# Reading a minibinder's interface with a DUF5659 protein

The starting design is a 63-residue minibinder that rests its second and third helices against a DUF5659 domain-containing protein from Arcobacteraceae.

Target sequence: MNNKTTHLINILTQLLDGKKLSSIDIRASNSNQYFCTIKNNGIELIEVIKPNLTNRGYHLERRLNLSDDNLKKAKQYLDKLKGIV

Starting binder: NPNRKLSKKEFKRIFREFLRKTFPKMKDKEIDELIQELYEEFKPNNEVTLEELEKFFAEQQQQ

Predicted complex (target, then binder):
């Protein structure tokens, strides 16, 4: 299993658990590629600009759009990544 | 044309304009870093249109 697939599974699982994620929460360089890949698979993210906790700087916070259709797509993609059809 | 794909220069200009208006306390260095993060998220597999940026901007107002 390659590192990209492992990161995607981790991210998607957390998003499906209702967590809000930013690049800081992902311990991988260029973590934006994973959010891009998720969106390119038809999964909708809500992305919001937030100030950092230090009040110095800003980051993007992402959460899953919670519509039933989007949750279904996200779960199907997660199953695909895990090899469960 | 809102469906026209934006050049890198147009993307940065439009985003900088939005950030300066919407986040007046955001410093130029912070603007540049945020624009780069967004560009890398949109660039690899999708070319960005004005319509897509306006959707993103509207989402900032709703949150």
């Amino acid at each position: 299993m390659n590192n990209k697939t492992t990161h995607l599974i981790n991210i998607l699982t957390q998003l499906l658990d209702g967590k809000k994620l930013s690049s800081i929460d992902i311990r991988a360089s260029n973590s934006n590629q994973y959010f891009c890949t998720i969106k390119n698979n038809g999964i909708e993210l809500i992305e919001v600009i937030k100030p950092n906790l230090t009040n110095r700087g800003y980051h993007l916070e992402r959460r899953l759009n919670l519509s039933d259709d989007n949750l279904k797509k996200a779960k199907q993609y997660l199953d695909k990544l895990k090899g469960i059809v | 044309n809102p469906n026209r794909k934006l050049s890198k220069k147009e993307f940065k200009r439009i985003f900088r304009e939005f950030l300066r208006k919407t986040f007046p306390k955001m410093k130029d260095k912070e603007i540049d870093e945020l624009i780069q993060e967004l560009y890398e998220e949109f660039k690899p597999n999708n070319e960005v249109t004005l319509e897509e940026l306006e959707k993103f901007f509207a989402e900032q107002q709703q949150q």

The binder's second helix runs from the target's Gly57 and Tyr58, across the strand residues Ile49, Leu60 and Arg62, to a helix bearing Asn32, Cys36 and Lys39. Its third helix meets the target strand from Glu47 to Ile49. All structures and outcomes here are computed predictions, not measurements. Each round edits the best design so far and is compared with it.

## The end of the second helix

Binder Pro44 packs against target Cys36. Is Pro44Glu predicted to weaken or strengthen the association? It strengthens it, and is carried forward. Glutamate keeps the contact, while binder Asn45 now hydrogen-bonds to the target's Cys36 backbone and packs against Lys39. Removing proline probably lets this helix end settle.

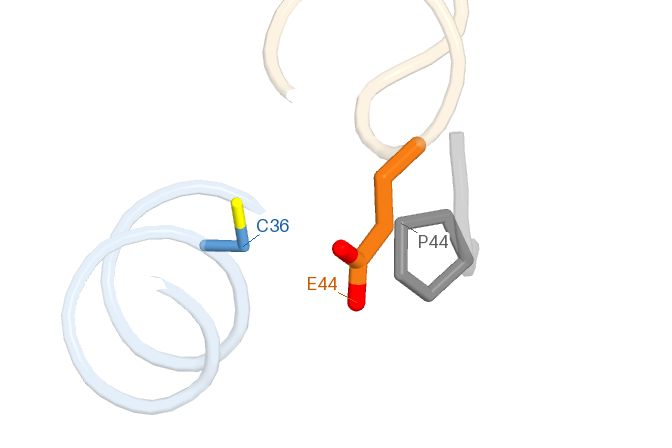
Pro44Glu beside target Cys36, with the old side chain gray, the new one orange and target residues blue. These views use one predicted model apiece and draw its polar contacts as dashes; a bond that most other predictions lack is treated as absent in the text.

## Around the target's strands

Binder Phe23 and Leu34 both rest on target Ile49. Are Phe23Glu and Leu34Asn together a gain or a loss for predicted binding? Seemingly a large loss. No reliable pose emerges, perhaps because polar groups make poor cover for isoleucine.

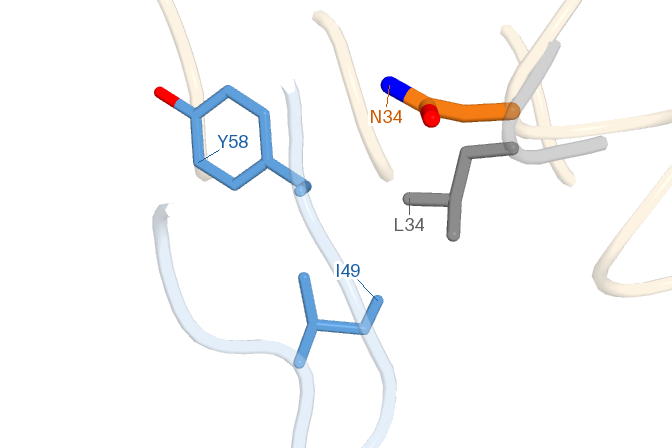
Leu34Asn laid onto the earlier pose, near target Ile49 and Tyr58.

Binder Gln60 hydrogen-bonds to the backbone of target Glu47 and Ile49 and packs against Val48 and Ile49. Should Gln60Leu bind worse? Yes, far worse by prediction, with no dependable placement. Leucine's side chain cannot form hydrogen bonds, suggesting that the amide anchors the binder to this strand.

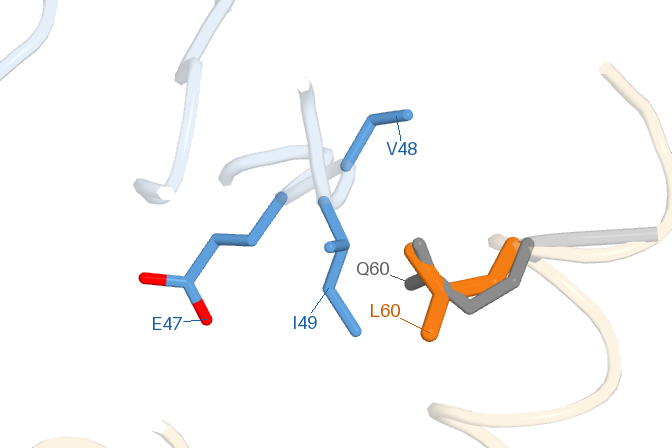
Gln60Leu laid onto the earlier pose, near target Glu47, Val48 and Ile49.

Binder Met26 lies against target Tyr58, and Gln63 against target Val48. Do Met26Leu and Gln63Arg reduce the modelled hold? Yes, greatly. Leucine only grazes target Gly57, and arginine finds no lasting partner. Either lost contact could be responsible.

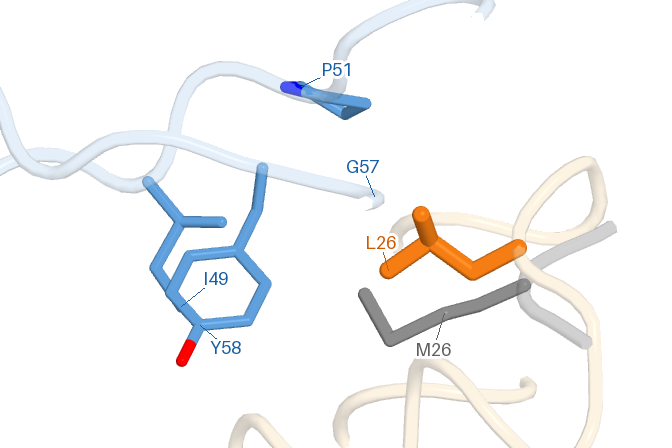
Met26Leu with target Ile49, Pro51, Gly57 and Tyr58.

Leu34Val and Gln63Asn shorten the binder residues touching target Ile49 and Val48, respectively. Is the predicted association less stable? No, it is about the same, and the pair is not kept. Valine just brushes Ile49 and Tyr58, while asparagine retains Val48 and hydrogen-bonds to the target's Arg63. A small loss and a small gain may cancel.

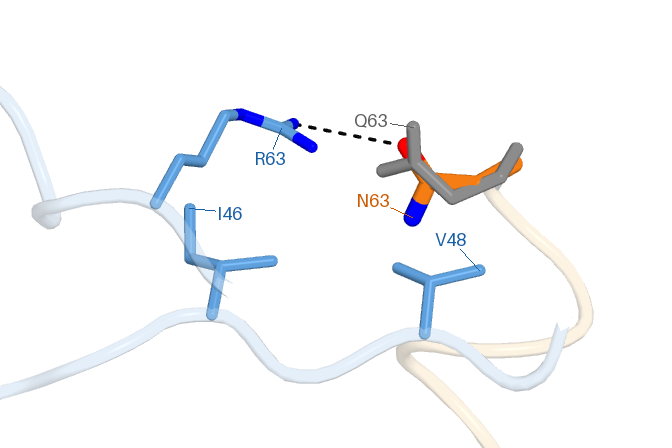
Gln63Asn with target Ile46, Val48 and Arg63.

## Across the site, from Lys39 to Tyr58

The binder's own Glu47, in a loop, forms a salt bridge with target Lys39. Does Glu47Tyr weaken or strengthen predicted binding? It weakens it. Tyrosine scarcely meets the lysine, so the missing charge pair is the likely cost.

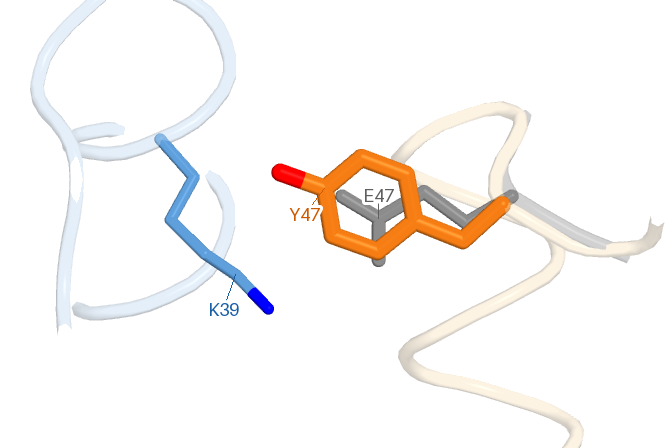
Glu47Tyr near target Lys39.

Binder Glu30 hydrogen-bonds to the target's Gly57 backbone and packs against Gly57 and Tyr58. Binder Asn45 hydrogen-bonds to the target's Cys36 backbone and Asn40. Are Glu30Leu and Asn45Asp a predicted gain or loss? Seemingly a large loss. Leucine packs along target Arg56 to Tyr58, and aspartate pairs with Lys39, which binder Glu47 lets go. These contacts apparently cannot replace the hydrogen bonds lost at both positions.

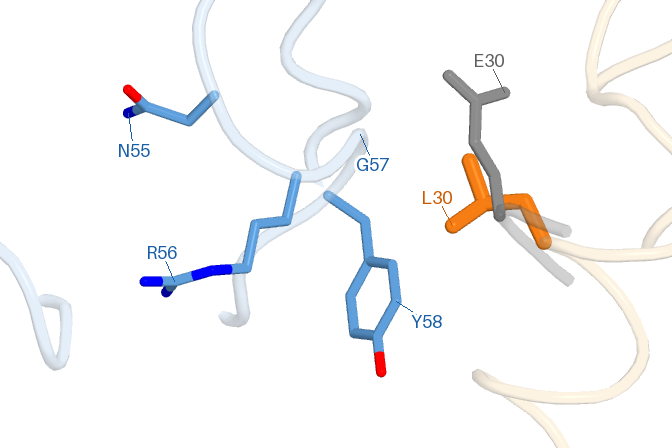
Glu30Leu with target Asn55, Arg56, Gly57 and Tyr58.

Binder Phe56 covers target Glu47, Ile49 and Leu60, while Asn45 sits by Cys36, Lys39 and Asn40. Should Asn45Lys with Phe56Leu bind worse? Yes, far worse in the prediction. Lysine hardly touches the target helix, and leucine keeps only target Glu47. Repulsion from Lys39, thinner hydrophobic packing, or both may be to blame.

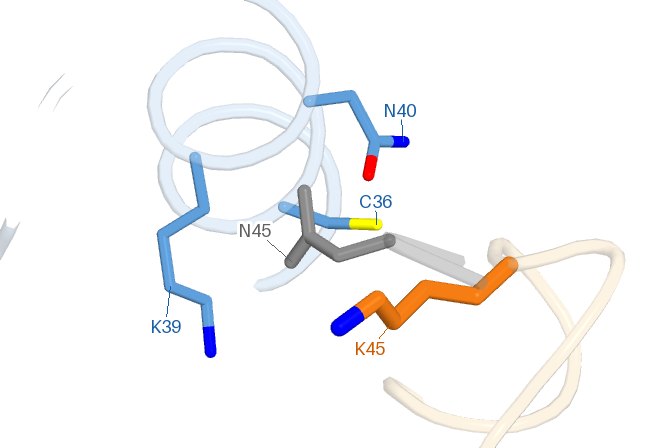
Asn45Lys near target Cys36, Lys39 and Asn40, with the old binder laid onto the new pose.

Phe56Tyr adds just a hydroxyl to the ring covering those strand residues. Does it reduce the computed hold? Yes, sharply. Tyrosine leaves target Ile49 and only skims the target's Glu47 and Leu60. The spot seems to have little room for an extra polar group.

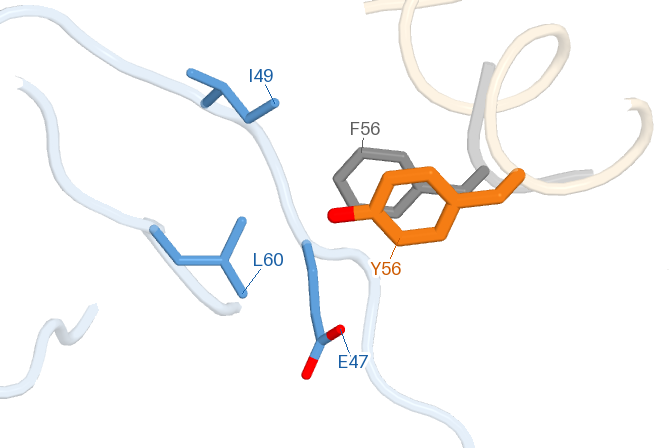
Phe56Tyr with target Glu47, Ile49 and Leu60.

Glu30Asp shortens the binder side chain bonded to target Gly57, and Asn45Gln lengthens the one bonded to Cys36 and Asn40. Is the modelled association less stable? Yes. Aspartate still packs against target Tyr58, and glutamine against Cys36 and Lys39, but their hydrogen bonds are gone. Reach probably matters as well as chemistry.

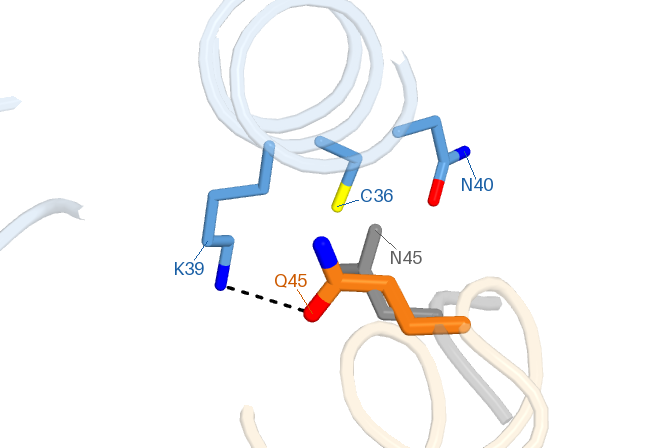
Asn45Gln with target Cys36, Lys39 and Asn40.

At the same hydrogen-bonding positions, does Glu30Asp with Asn45Gly weaken or strengthen predicted binding? It weakens it. Aspartate touches target Gly57 without bonding, and glycine barely reaches Asn40. As with the other Asn45 replacements, binder Glu47 loses its salt bridge. Neither position is edited alone, so their shares remain unknown.

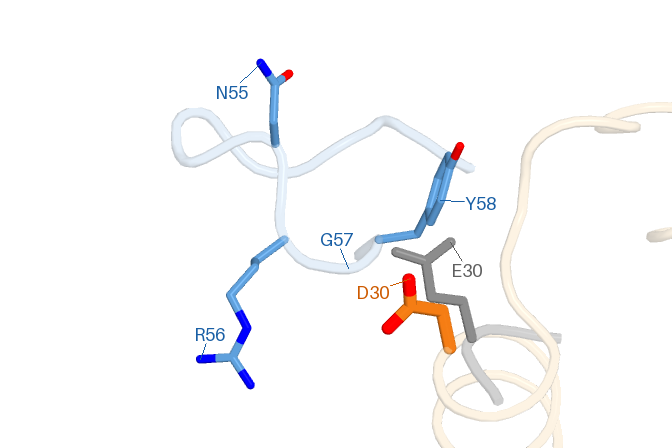
Glu30Asp with target Asn55, Arg56, Gly57 and Tyr58.

## The middle of the second helix

Binder Glu41 packs against target Cys36 and pairs with Lys39 and Arg62, close to the target's like-charged Glu47. Is Glu41Asp a predicted gain or loss? Seemingly a loss. Aspartate keeps Lys39 and the unfavorable acidic neighbor but loses Cys36 and Arg62, probably because it is too short.

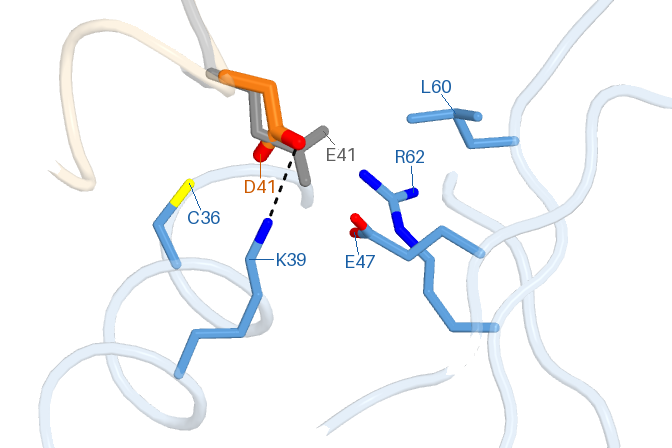
Glu41Asp with target Cys36, Lys39, Glu47, Leu60 and Arg62.

Binder Leu34 rests on target Ile49, and Glu37 hydrogen-bonds to target Asn32. Should Leu34Tyr with Glu37Asp bind worse? Yes, the prediction is far worse and yields no trustworthy pose. The ring may crowd the strand, or the shorter acid may fit poorly.

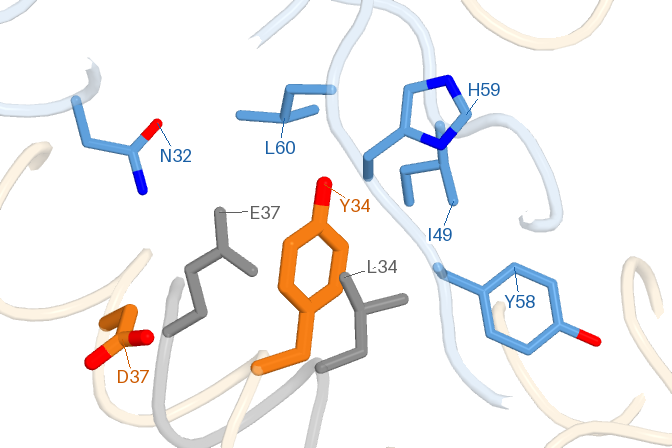
Leu34Tyr and Glu37Asp with target Asn32, Ile49, Tyr58, His59 and Leu60.

## Beside the target's Glu44 and Leu60

Binder Glu59 lies near the target's Glu44, another negative charge. Does Glu59Val reduce the predicted hold? No, the hold becomes firmer, and the edit is carried forward. Valine only brushes target Ile46 to Val48, so relief of repulsion is likelier than new packing. Binder Glu41 also trades target Lys39 for Asn32.

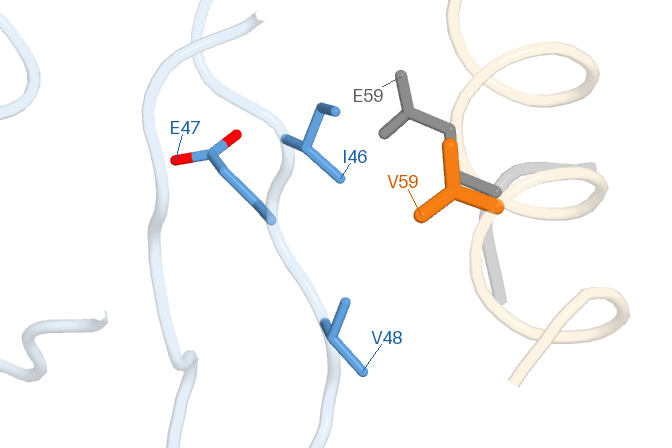
Glu59Val with target Ile46, Glu47 and Val48.

Binder Leu38 packs against target Leu60. Does Leu38Phe make the computed association less stable? Yes. The ring still meets Leu60, but binder Glu37 and Glu41 lose their hydrogen bonds to target Asn32, suggesting that its bulk shifts the helix.

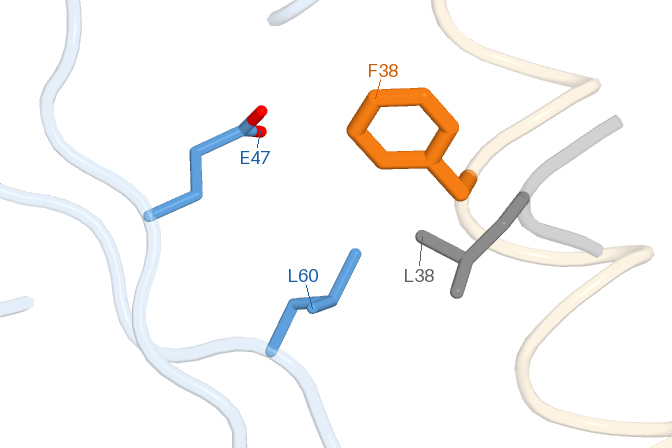
Leu38Phe with target Glu47 and Leu60.

## Around the target's Cys36

Binder Glu44 rests on target Cys36. Does Glu44Gln weaken or strengthen predicted binding? It does neither, and glutamate stays. Glutamine packs in the same way, so the charge appears dispensable.

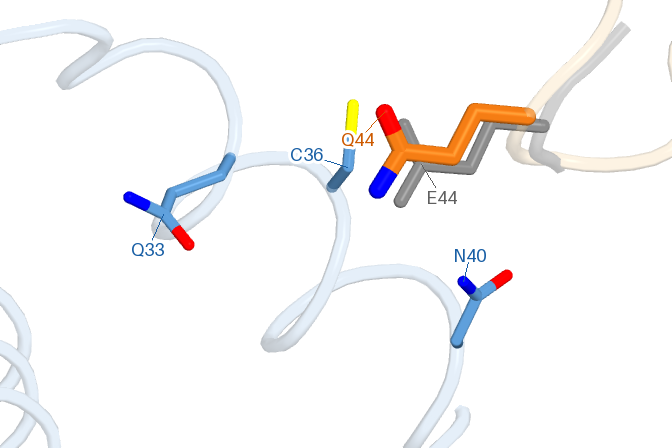
Glu44Gln with target Gln33, Cys36 and Asn40.

Is Glu44Leu, at that same Cys36 contact, a predicted gain or loss? Seemingly a wash, and it is not kept. Leucine also packs there, supporting the idea that the earlier gain came from removing proline.

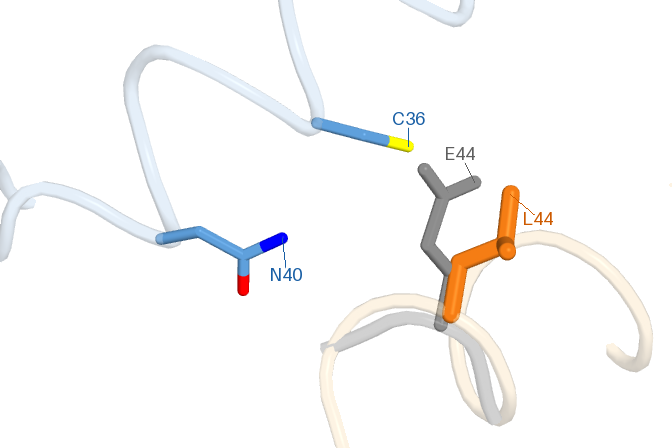
Glu44Leu with target Cys36 and Asn40.

Binder Glu37 and Glu41 both hydrogen-bond to target Asn32; Glu41 also touches Cys36 and pairs with Arg62 beside the target's Glu47. Should Glu37Met with Glu41Gln bind worse? No, the pair is expected to bind better, and is carried forward. Methionine packs against target Leu60, while glutamine keeps Cys36 and hydrogen-bonds to the target's Glu47 and Arg62. Added packing, relieved repulsion, or both may outweigh losing Asn32.

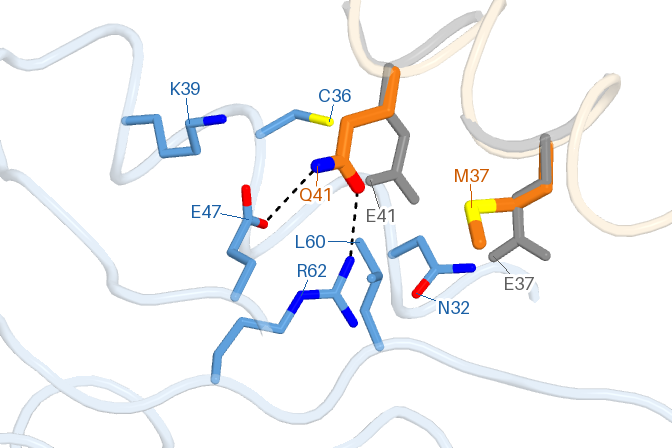
Glu37Met and Glu41Gln with target Asn32, Cys36, Lys39, Glu47, Leu60 and Arg62.

Binder Met26 touches target Tyr58, and Glu44 meets Cys36 while its backbone hydrogen-bonds to Asn40. Do Met26Trp and Glu44Tyr reduce the modelled hold? Yes. Tryptophan covers target Ile49 and Tyr58, but binder Phe23 loses Ile49. Tyrosine packs against Cys36 and Asn40 without the hydrogen bond. The larger rings may displace useful contacts.

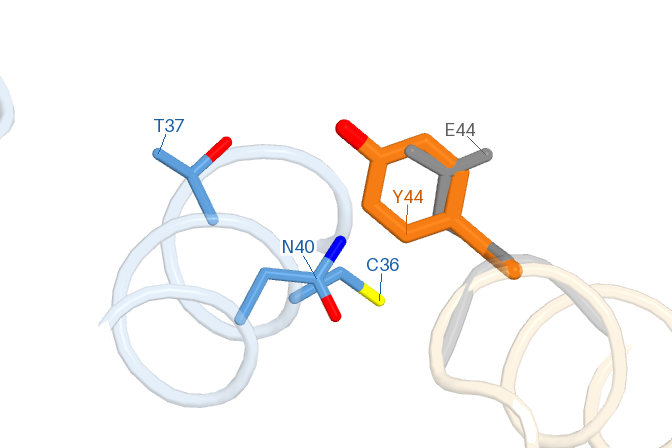
Glu44Tyr with target Cys36, Thr37 and Asn40.

## What the target asks of a binder

The best design overall carries Glu37Met, Glu41Gln, Pro44Glu and Glu59Val. It has a confidently modelled interface and is predicted to bind far better than the start.

Final binder: NPNRKLSKKEFKRIFREFLRKTFPKMKDKEIDELIQMLYEQFKENNEVTLEELEKFFAVQQQQ

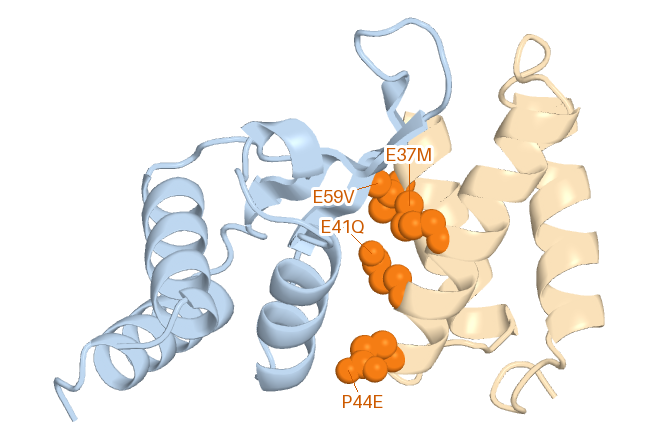
The final complex, with the target pale blue, the binder pale orange and side chains that differ from the start as orange spheres.

The predictions favor closely fitting nonpolar side chains over target Ile49, Tyr58 and Leu60. Binder Phe56 and Leu38 have direct support from single edits; the case for Phe23, Met26, Met37 and leucine or valine at 34 rests on paired ones.

Around that patch, they favor polar groups of the right reach: binder Gln60 for the target's strand backbone and binder Glu47 for Lys39. Paired edits also point to Glu30 for the Gly57 backbone, Asn45 for Cys36 and Asn40, and Gln41 between the target's Glu47 and Arg62. Binder position 44 accepts glutamate, glutamine or leucine.

They disfavor proline at binder position 44, an acid at 59, a shorter acid at 41, extra bulk at 38, a hydroxyl on the ring at 56, and nonpolar replacements for side chains that hydrogen-bond to the target's backbone.